The target, an AraC family transcriptional regulator from Alphaproteobacteria: MRAKETVESGSQPISFIDRLTSAEGFSALFREGMTLVEEAAAYLDGQGREESKALPRAASLAYAAESMRLTTRLMQIASWLLLQRAVNHGEMTRSQAASERHRVKLSQQDLASNPEVFEALPEKLRHLSIHSMRLQARVIHLDQLIHAPAGHSSQRPSPVGQQIARLRDAFSAGV

The starting design, a 63-residue minibinder: TLEQYRKFSEAIERVQEEIERGDDDDVDEFIKGLKDDEELGVVYRLLKIFFRKVKRQRKRRRR

The two are predicted to dock like this:
Amino acid sequence: MRAKETVESGSQPISFIDRLTSAEGFSALFREGMTLVEEAAAYLDGQGREESKALPRAASLAYAAESMRLTTRLMQIASWLLLQRAVNHGEMTRSQAASERHRVKLSQQDLASNPEVFEALPEKLRHLSIHSMRLQARVIHLDQLIHAPAGHSSQRPSPVGQQIARLRDAFSAGV
Amino acid sequence: TLEQYRKFSEAIERVQEEIERGDDDDVDEFIKGLKDDEELGVVYRLLKIFFRKVKRQRKRRRR
């Protein structure tokens, strides 16, 4: 977050990665993710079942589709959080975690409902879906920062890899 | 926490394999047997909901 990072720690990409994976920063993200999982599960098992039964057939089908996307998305988030926590605790190497990332991918999510259909869904489902999408975006962004190859690679003579690394360093350093 | 990740990941894989093969009963029994700590309980509940939705989706398609 460049606006927050007006500090001139410029050529230190490891320091902002440490901040993102710090016990405090990660613990907050982990808690947010698991709380969202709990809220979604409670809703889908309780109030959401009643609300779904009250919907007309077309809306009921849209509810089913969106709730499937929500559950799939949250399982991906939860898997990532557990995996990253194991890495943070030193129980798994980053290389092992990279191998595991393919396994947690529930990649066959359907496309999102169109805006009119989405706005017709129960309010709680919409809020959970939006929150989960924002959280997933944060997780994807954080995953890319943590596993960026340039910060790890030993200067191999790969012109593309070197070029990407230099661009990334320039953006990180802000200098 | 590695053990927690591996248990959840294996449960997901079992459910995904069931979706591909269409053998619902074994996965349902497997999920019911998953109970450990408060953190895994929460994610297992979500997995159970996911599997229920897959079964419902399959009923609509296969007839």
């Amino acid at each position: 977050m460049r606006a927050k990072e007006t500090v001139e720690s410029g050529s230190q990409p490891i320091s902002f990665i440490d901040r993102l994976t710090s016990a405090e920063g990660f613990s907050a993200l982990f808690r947010e993710g698991m709380t969202l999982v709990e809220e979604a599960a409670a809703y889908l098992d309780g109030q959401g079942r009643e609300e779904s039964k009250a919907l007309p057939r077309a809306a009921s089908l849209a509810y089913a589709a969106e709730s499937m996307r929500l559950t799939t998305r949250l399982m991906q988030i939860a898997s990532w959080l557990l995996l990253q926590r194991a890495v943070n605790h030193g129980e798994m190497t980053r290389s092992q975690a990279a191998s595991e990332r393919h396994r947690v991918k529930l990649s066959q999510q359907d496309l999102a409902s169109n805006p009119e259909v989405f706005e017709a869904l129960p309010e709680k489902l919409r809020h959970l879906s939006i929150h989960s999408m924002r959280l997933q975006a944060r997780v994807i962004h954080l995953d890319q920062l943590i596993h960026a190859p340039a910060g790890h690679s030993s200067q191999r003579p790969s012109p593309v890899g070197q070029q990407i690394a230099r661009l990334r360093d320039a953006f990180s350093a802000g200098v | 926490t590695l053990e927690q990740y591996r248990k959840f990941s294996e449960a997901i894989e079992r459910v995904q394999e069931e979706i591909e093969r269409g053998d619902d009963d074994d996965v349902d029994e497997f999920i019911k047997g998953l109970k450990d700590d408060e953190e895994l309980g929460v994610v297992y509940r979500l997995l159970k909901i996911f599997f229920r939705k897959v079964k419902r989706q399959r009923k609509r398609r296969r007839r």

The site was mostly helical, with a nonpolar surface formed by the target's M34, V37, M68, M75, A78 and L82, and charged side chains at D45, R85, E91, E100 and R103. The binder's first helix lay along the target's L82 and reached R103, while its third ran from F30 across to M68. All structures and outcomes here are model predictions, and none was measured experimentally.

## Design 1

For T1S with I19Y, the model expected binding to rise. Binder T1 had touched the target's R85 and hydrogen-bonded to E91, whereas serine sat against A86 and bonded to H89. Position 19 made no steady contact before or after, so the contacts offered no clear reason for the gain. This became the current lead.

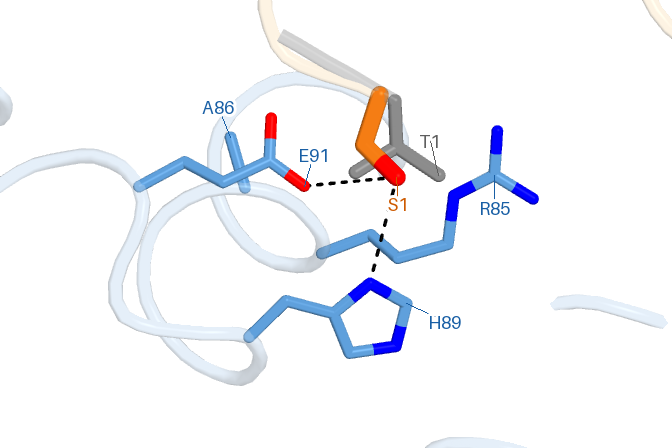
T1S near the target's R85, A86, H89 and E91, with the old side chain gray, the new one orange and target residues blue. Here and below, any dashes link polar atoms that lie close in one sampled model; the text counts only contacts that most of the models share.

## Design 2

With S9M, V43L and F50N, predicted binding was higher. Methionine packed against the target's R103, which serine had only grazed, and leucine extended position 43's reach from M34 to V37, A78 and L82. Binder N50 gave up phenylalanine's contact with the target's M68 but hydrogen-bonded to T71 and T72, whose hydroxyls suit an amide. Any of these might have helped, and all were carried into the current lead.

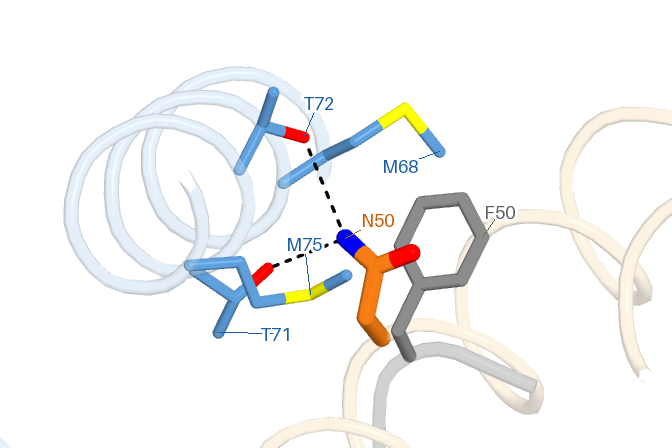
F50N with the target's M68, T71, T72 and M75.

## Design 3

Next came L43D and L47M, and the prediction was reduced binding. Methionine kept position 47 against the target's M75, but aspartate lost leucine's whole patch of M34, V37, A78 and L82. A short, charged side chain on that greasy surface was the likelier culprit. The current lead stood.

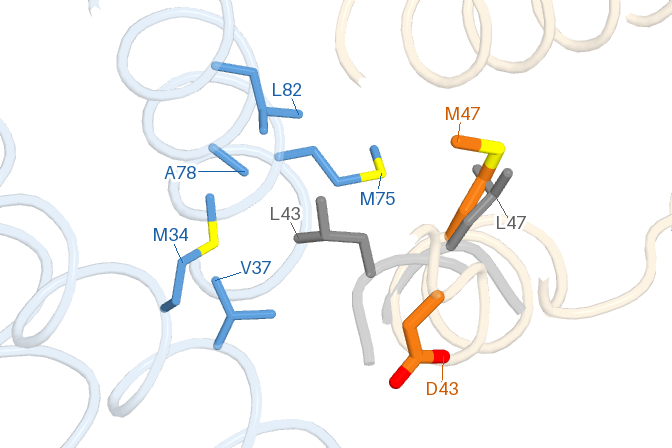
L43D and L47M with the target's M34, V37, M75, A78 and L82.

## Design 4

Y5E, V54I and Q57F made predicted binding much weaker. Binder Y5 had rested on the target's L82, L83, E100 and V104. Glutamate kept only L82 of these, and its new salt bridge to R85 brought it near the like-charged E91. Since the new residues at 54 and 57 both packed against the target's M68, I suspected the missing ring. Nothing was kept.

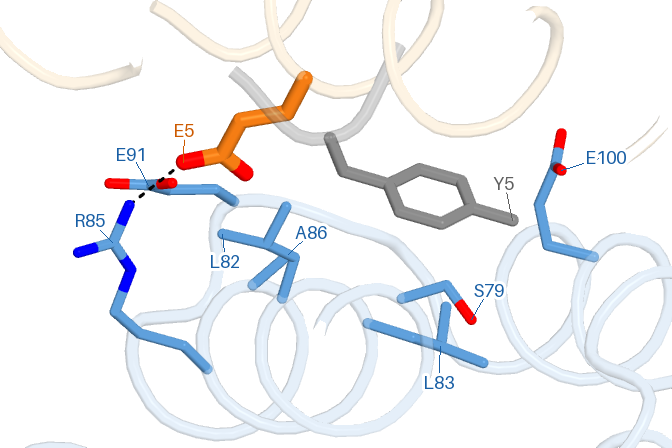
Y5E among the target's L82, L83, R85, E91 and E100.

## Design 5

For S1N with Y5F, the model expected binding to hold, and the current lead stayed. Asparagine added hydrogen bonds to the target's R85, H89 and E91. Phenylalanine preserved tyrosine's packing but lost its hydrogen bond to E100. The ring probably mattered more than the hydroxyl, unless the asparagine masked a loss.

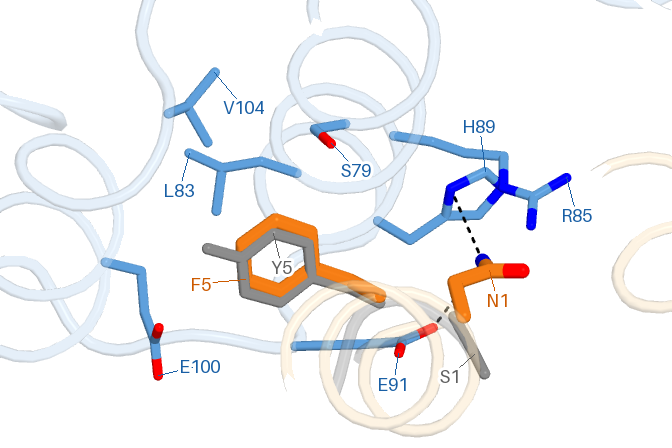
Y5F and S1N with the target's L83, R85, H89, E91, E100 and V104.

## Design 6

With L2K, E39I and I49T, predicted binding was steady. Lysine kept position 2's backbone hydrogen bond to the target's E91. Isoleucine still touched F30 but gave up the salt bridge to R85, and threonine retained L44 while losing A41 and D45. Those lost contacts seemed dispensable in this combination, but the current lead was unchanged.

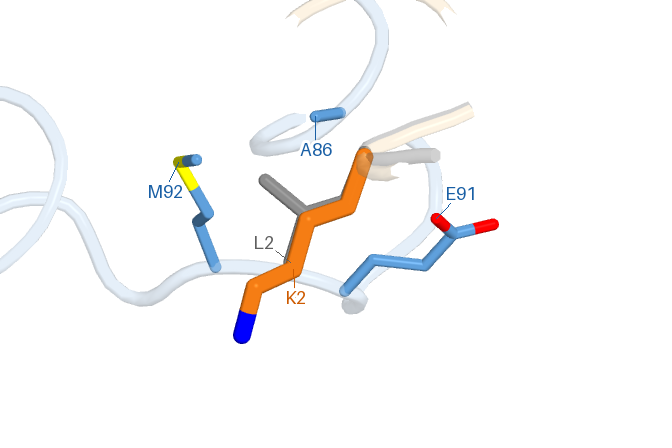
L2K beside the target's A86, E91 and M92.

## Design 7

The model's call on Q4F with I49S was sharply reduced binding. Phenylalanine could not replace glutamine's hydrogen bond to the target's R85, and serine withdrew from A41 and D45, scarcely reaching L44. Both of the binder's contacting helices lost something, so the blame could not be divided. The pair was dropped.

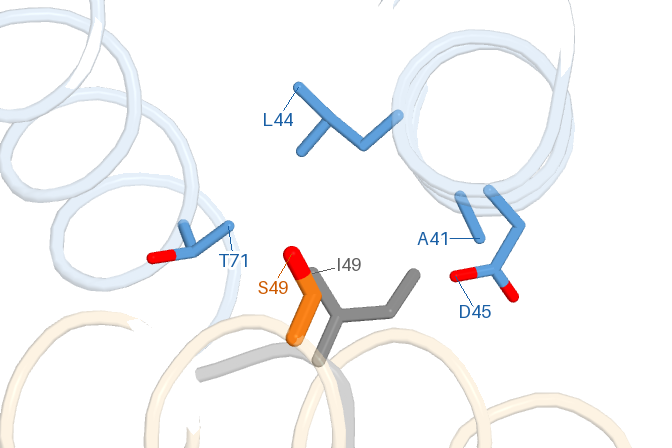
I49S near the target's A41, L44, D45 and T71.

## Design 8

E39P and L43Y left predicted binding far weaker, and neither was kept. Proline lost position 39's contacts with the target's F30 and R85, although the salt bridge had already gone without evident cost in design 6. Tyrosine touched the same target residues as leucine. Proline may have disturbed the helix, or tyrosine may have been too bulky; the contacts did not settle it.

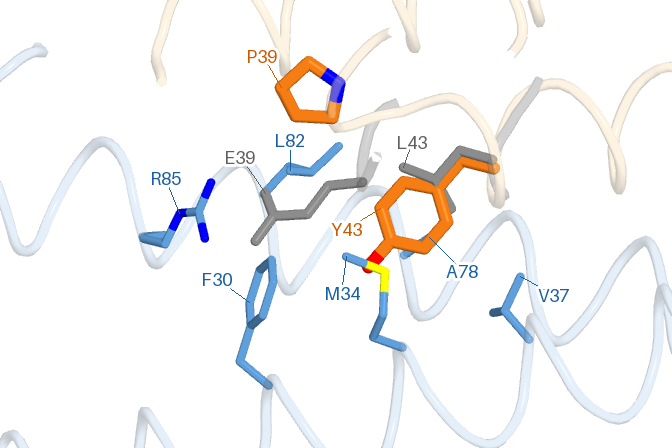
L43Y and E39P with the target's F30, M34, V37, A78, L82 and R85.

## Design 9

For L2V, Q4M and V54G, the model expected little change, so the current lead remained. Valine kept the backbone bond to the target's E91, methionine lost the bond to R85, and glycine nearly let go of M68. The R85 hydrogen bond therefore looked nonessential, making its loss alone a poor explanation for design 7.

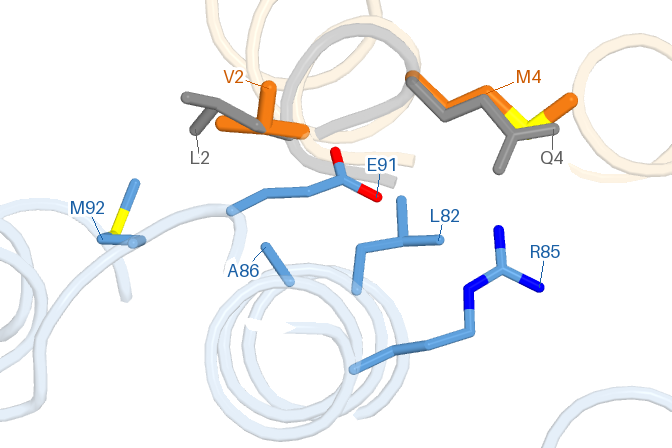
L2V and Q4M with the target's L82, R85, A86, E91 and M92.

## Design 10

With F8K and V54L, predicted binding was far lower, and the binder could not be placed reliably. Binder F8 had lain against the target's M75 and L82, and V54 against M68. As position 54 had tolerated even glycine, putting a charge on F8's nonpolar patch seemed the likelier problem. Both were discarded.

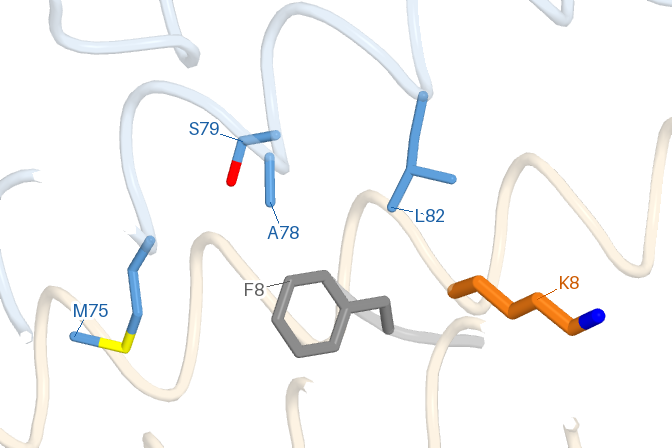
F8K with the target's M75, A78, S79 and L82.

## Design 11

F8Q came with I49F, and the forecast was a large loss of binding. Again there was no trustworthy pose to inspect. Glutamine removed the ring that had covered the target's M75 and L82, while phenylalanine may have crowded isoleucine's place by A41, L44 and D45. The current lead stood.

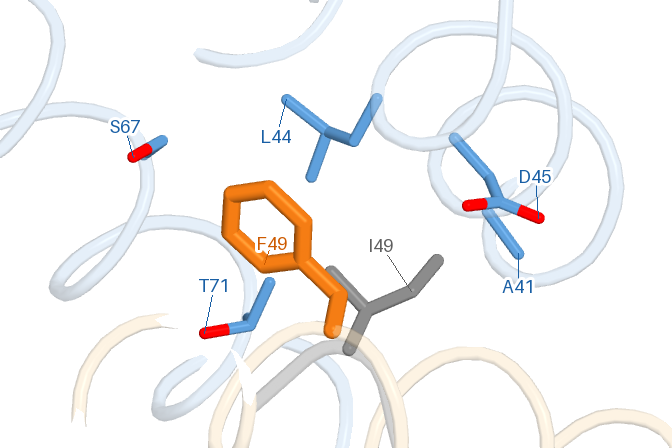
I49F with the target's A41, L44, D45, S67 and T71.

## Design 12

V42M, L46I and N50S made no real difference to predicted binding and were not adopted. Methionine kept the target's M34 and E38 but lost V37, and isoleucine traded L74 and M75 for A41. Serine lost the hydrogen bonds to T71 and T72, suggesting that these were not essential, attractive as they had looked in design 2.

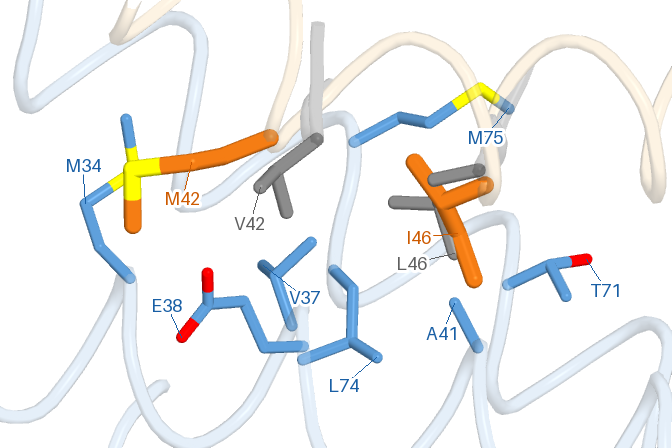
L46I and V42M with the target's M34, V37, E38, A41, T71, L74 and M75.

## Design 13

For Q4N, R45T and L47G, the model expected binding to fall steeply. Asparagine no longer bonded to the target's R85, threonine broke the salt bridge to D45, and glycine all but lost M75. With the R85 bond apparently expendable, the substitutions in the binder's third helix were the stronger suspects. None went forward.

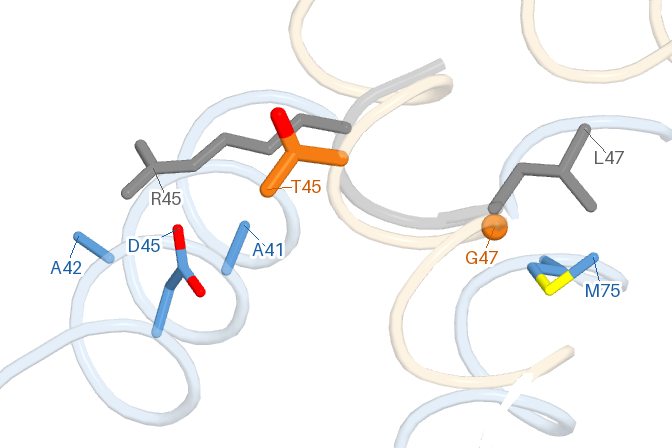
R45T and L47G with the target's A41, A42, D45 and M75.

## Design 14

With E13D, L46F and I49V, predicted binding was lower. Aspartate preserved the salt bridge to the target's R103, phenylalanine added A41 to leucine's contacts, and valine lost A41. Meanwhile, binder L43 slipped off the target's A78 and binder L47 off M75, so the larger ring may have displaced its neighbours. The current lead stayed.

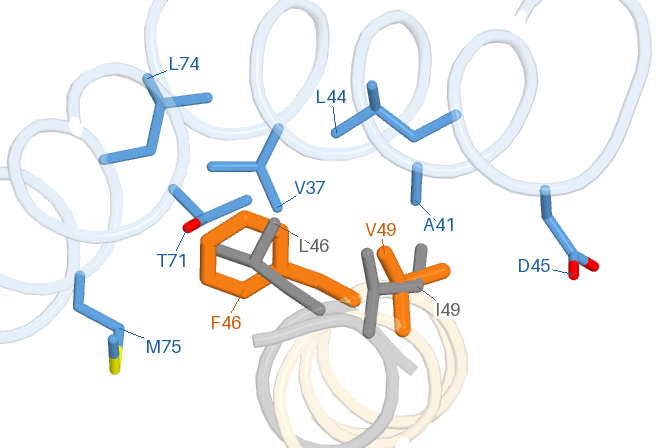
L46F and I49V with the target's V37, A41, L44, D45, T71, L74 and M75.

## Design 15

On L2S, E13R and L46N, the prediction was reduced binding, and all were set aside. Serine kept only the backbone bond to the target's E91, and arginine forfeited the salt bridge to R103, as expected of a like charge. Asparagine bonded to the backbone of the target's T71 but lost L74 and M75, and burying its amide may have been costly.

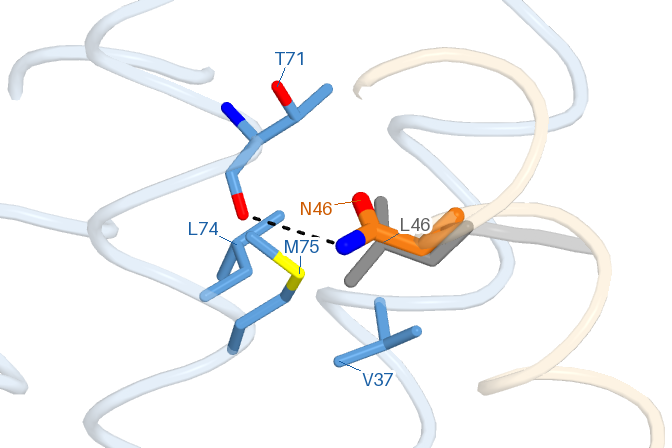
L46N among the target's V37, T71, L74 and M75.

## Design 16

Y5I, L46S and N50L weakened predicted binding greatly, leaving no dependable pose. Together they removed the ring against the target's L82 and L83, put a hydroxyl near V37 and L74, and took away the amide facing T71 and T72. No single cause could be identified, and the current lead was retained.

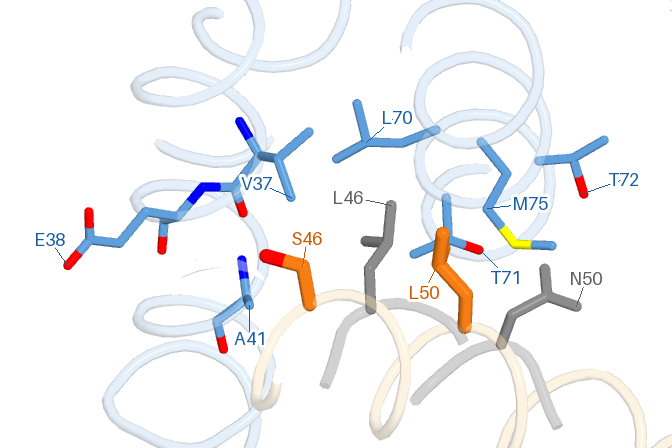
N50L and L46S, laid onto the earlier design's pose, with the target's V37, A41, T71, T72 and M75.

## Design 17

For E13Q with L46K, the model expected a steep fall in binding, and it found no convincing arrangement. Glutamine removed the charge that had paired with the target's R103. Lysine brought a charge to leucine's place among V37, L74 and M75, which was plausibly the greater penalty. Neither was kept.

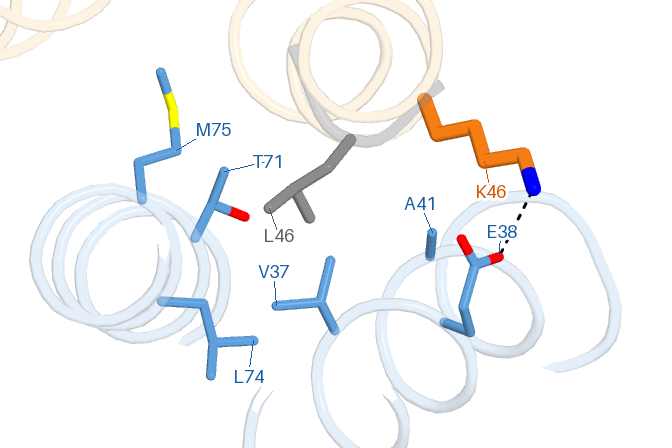
L46K with the target's V37, E38, A41, T71, L74 and M75.

## Design 18

With I12F and L46G, predicted binding was higher. Phenylalanine kept isoleucine's contact with the target's M75 and added Q76, while glycine only brushed V37 and M75. Elsewhere, binder F8 gained the target's A78 and S79, and binder Y19 reached M68. The new ring may have outweighed the lost leucine, or removing bulk may have let the helices settle; neither substitution was tried alone. This became the current lead.

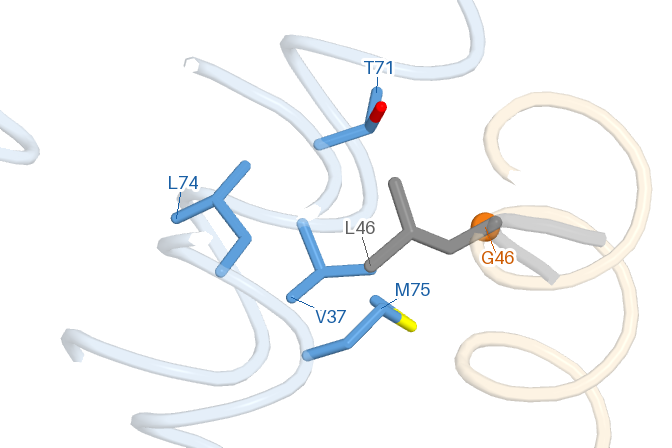
L46G with the target's V37, T71, L74 and M75.

## What the predictions favor

Design 18 was the best overall, with a confidently modelled interface and much stronger predicted binding than the start. It carried T1S, S9M, I12F, I19Y, V43L, L46G and F50N.

Its sequence: SLEQYRKFMEAFERVQEEYERGDDDDVDEFIKGLKDDEELGVLYRGLKINFRKVKRQRKRRRR

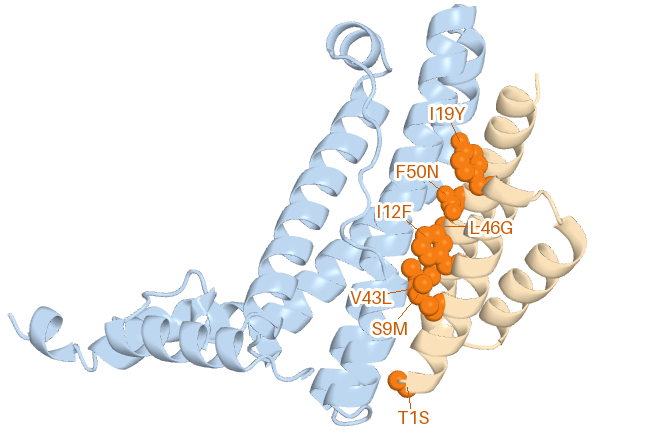
The final complex, with the target pale blue, the binder pale orange and side chains that differ from the start as orange spheres.

Because substitutions always came in groups, these preferences are inferences. On the binder's first helix, the predictions favor aromatic rings at 5, 8 and probably 12, covering the target from M75 to L83, with methionine at 9 and an acid at 13 against R103. On the third helix they favor leucine at 43 for the target's M34, V37, A78 and L82, a nonpolar residue at 47 for M75, and arginine at 45 opposite D45. Isoleucine suited position 49, with threonine tolerated, and asparagine or serine suited 50.

Binder positions 1, 2 and 54 looked permissive. Position 46 accepted leucine, isoleucine or, alongside F12, glycine, but designs with a polar, charged or aromatic residue there fared worse. The predictions also argue against charges at 5, 8 and 43, and more tentatively against proline at 39 or tyrosine at 43.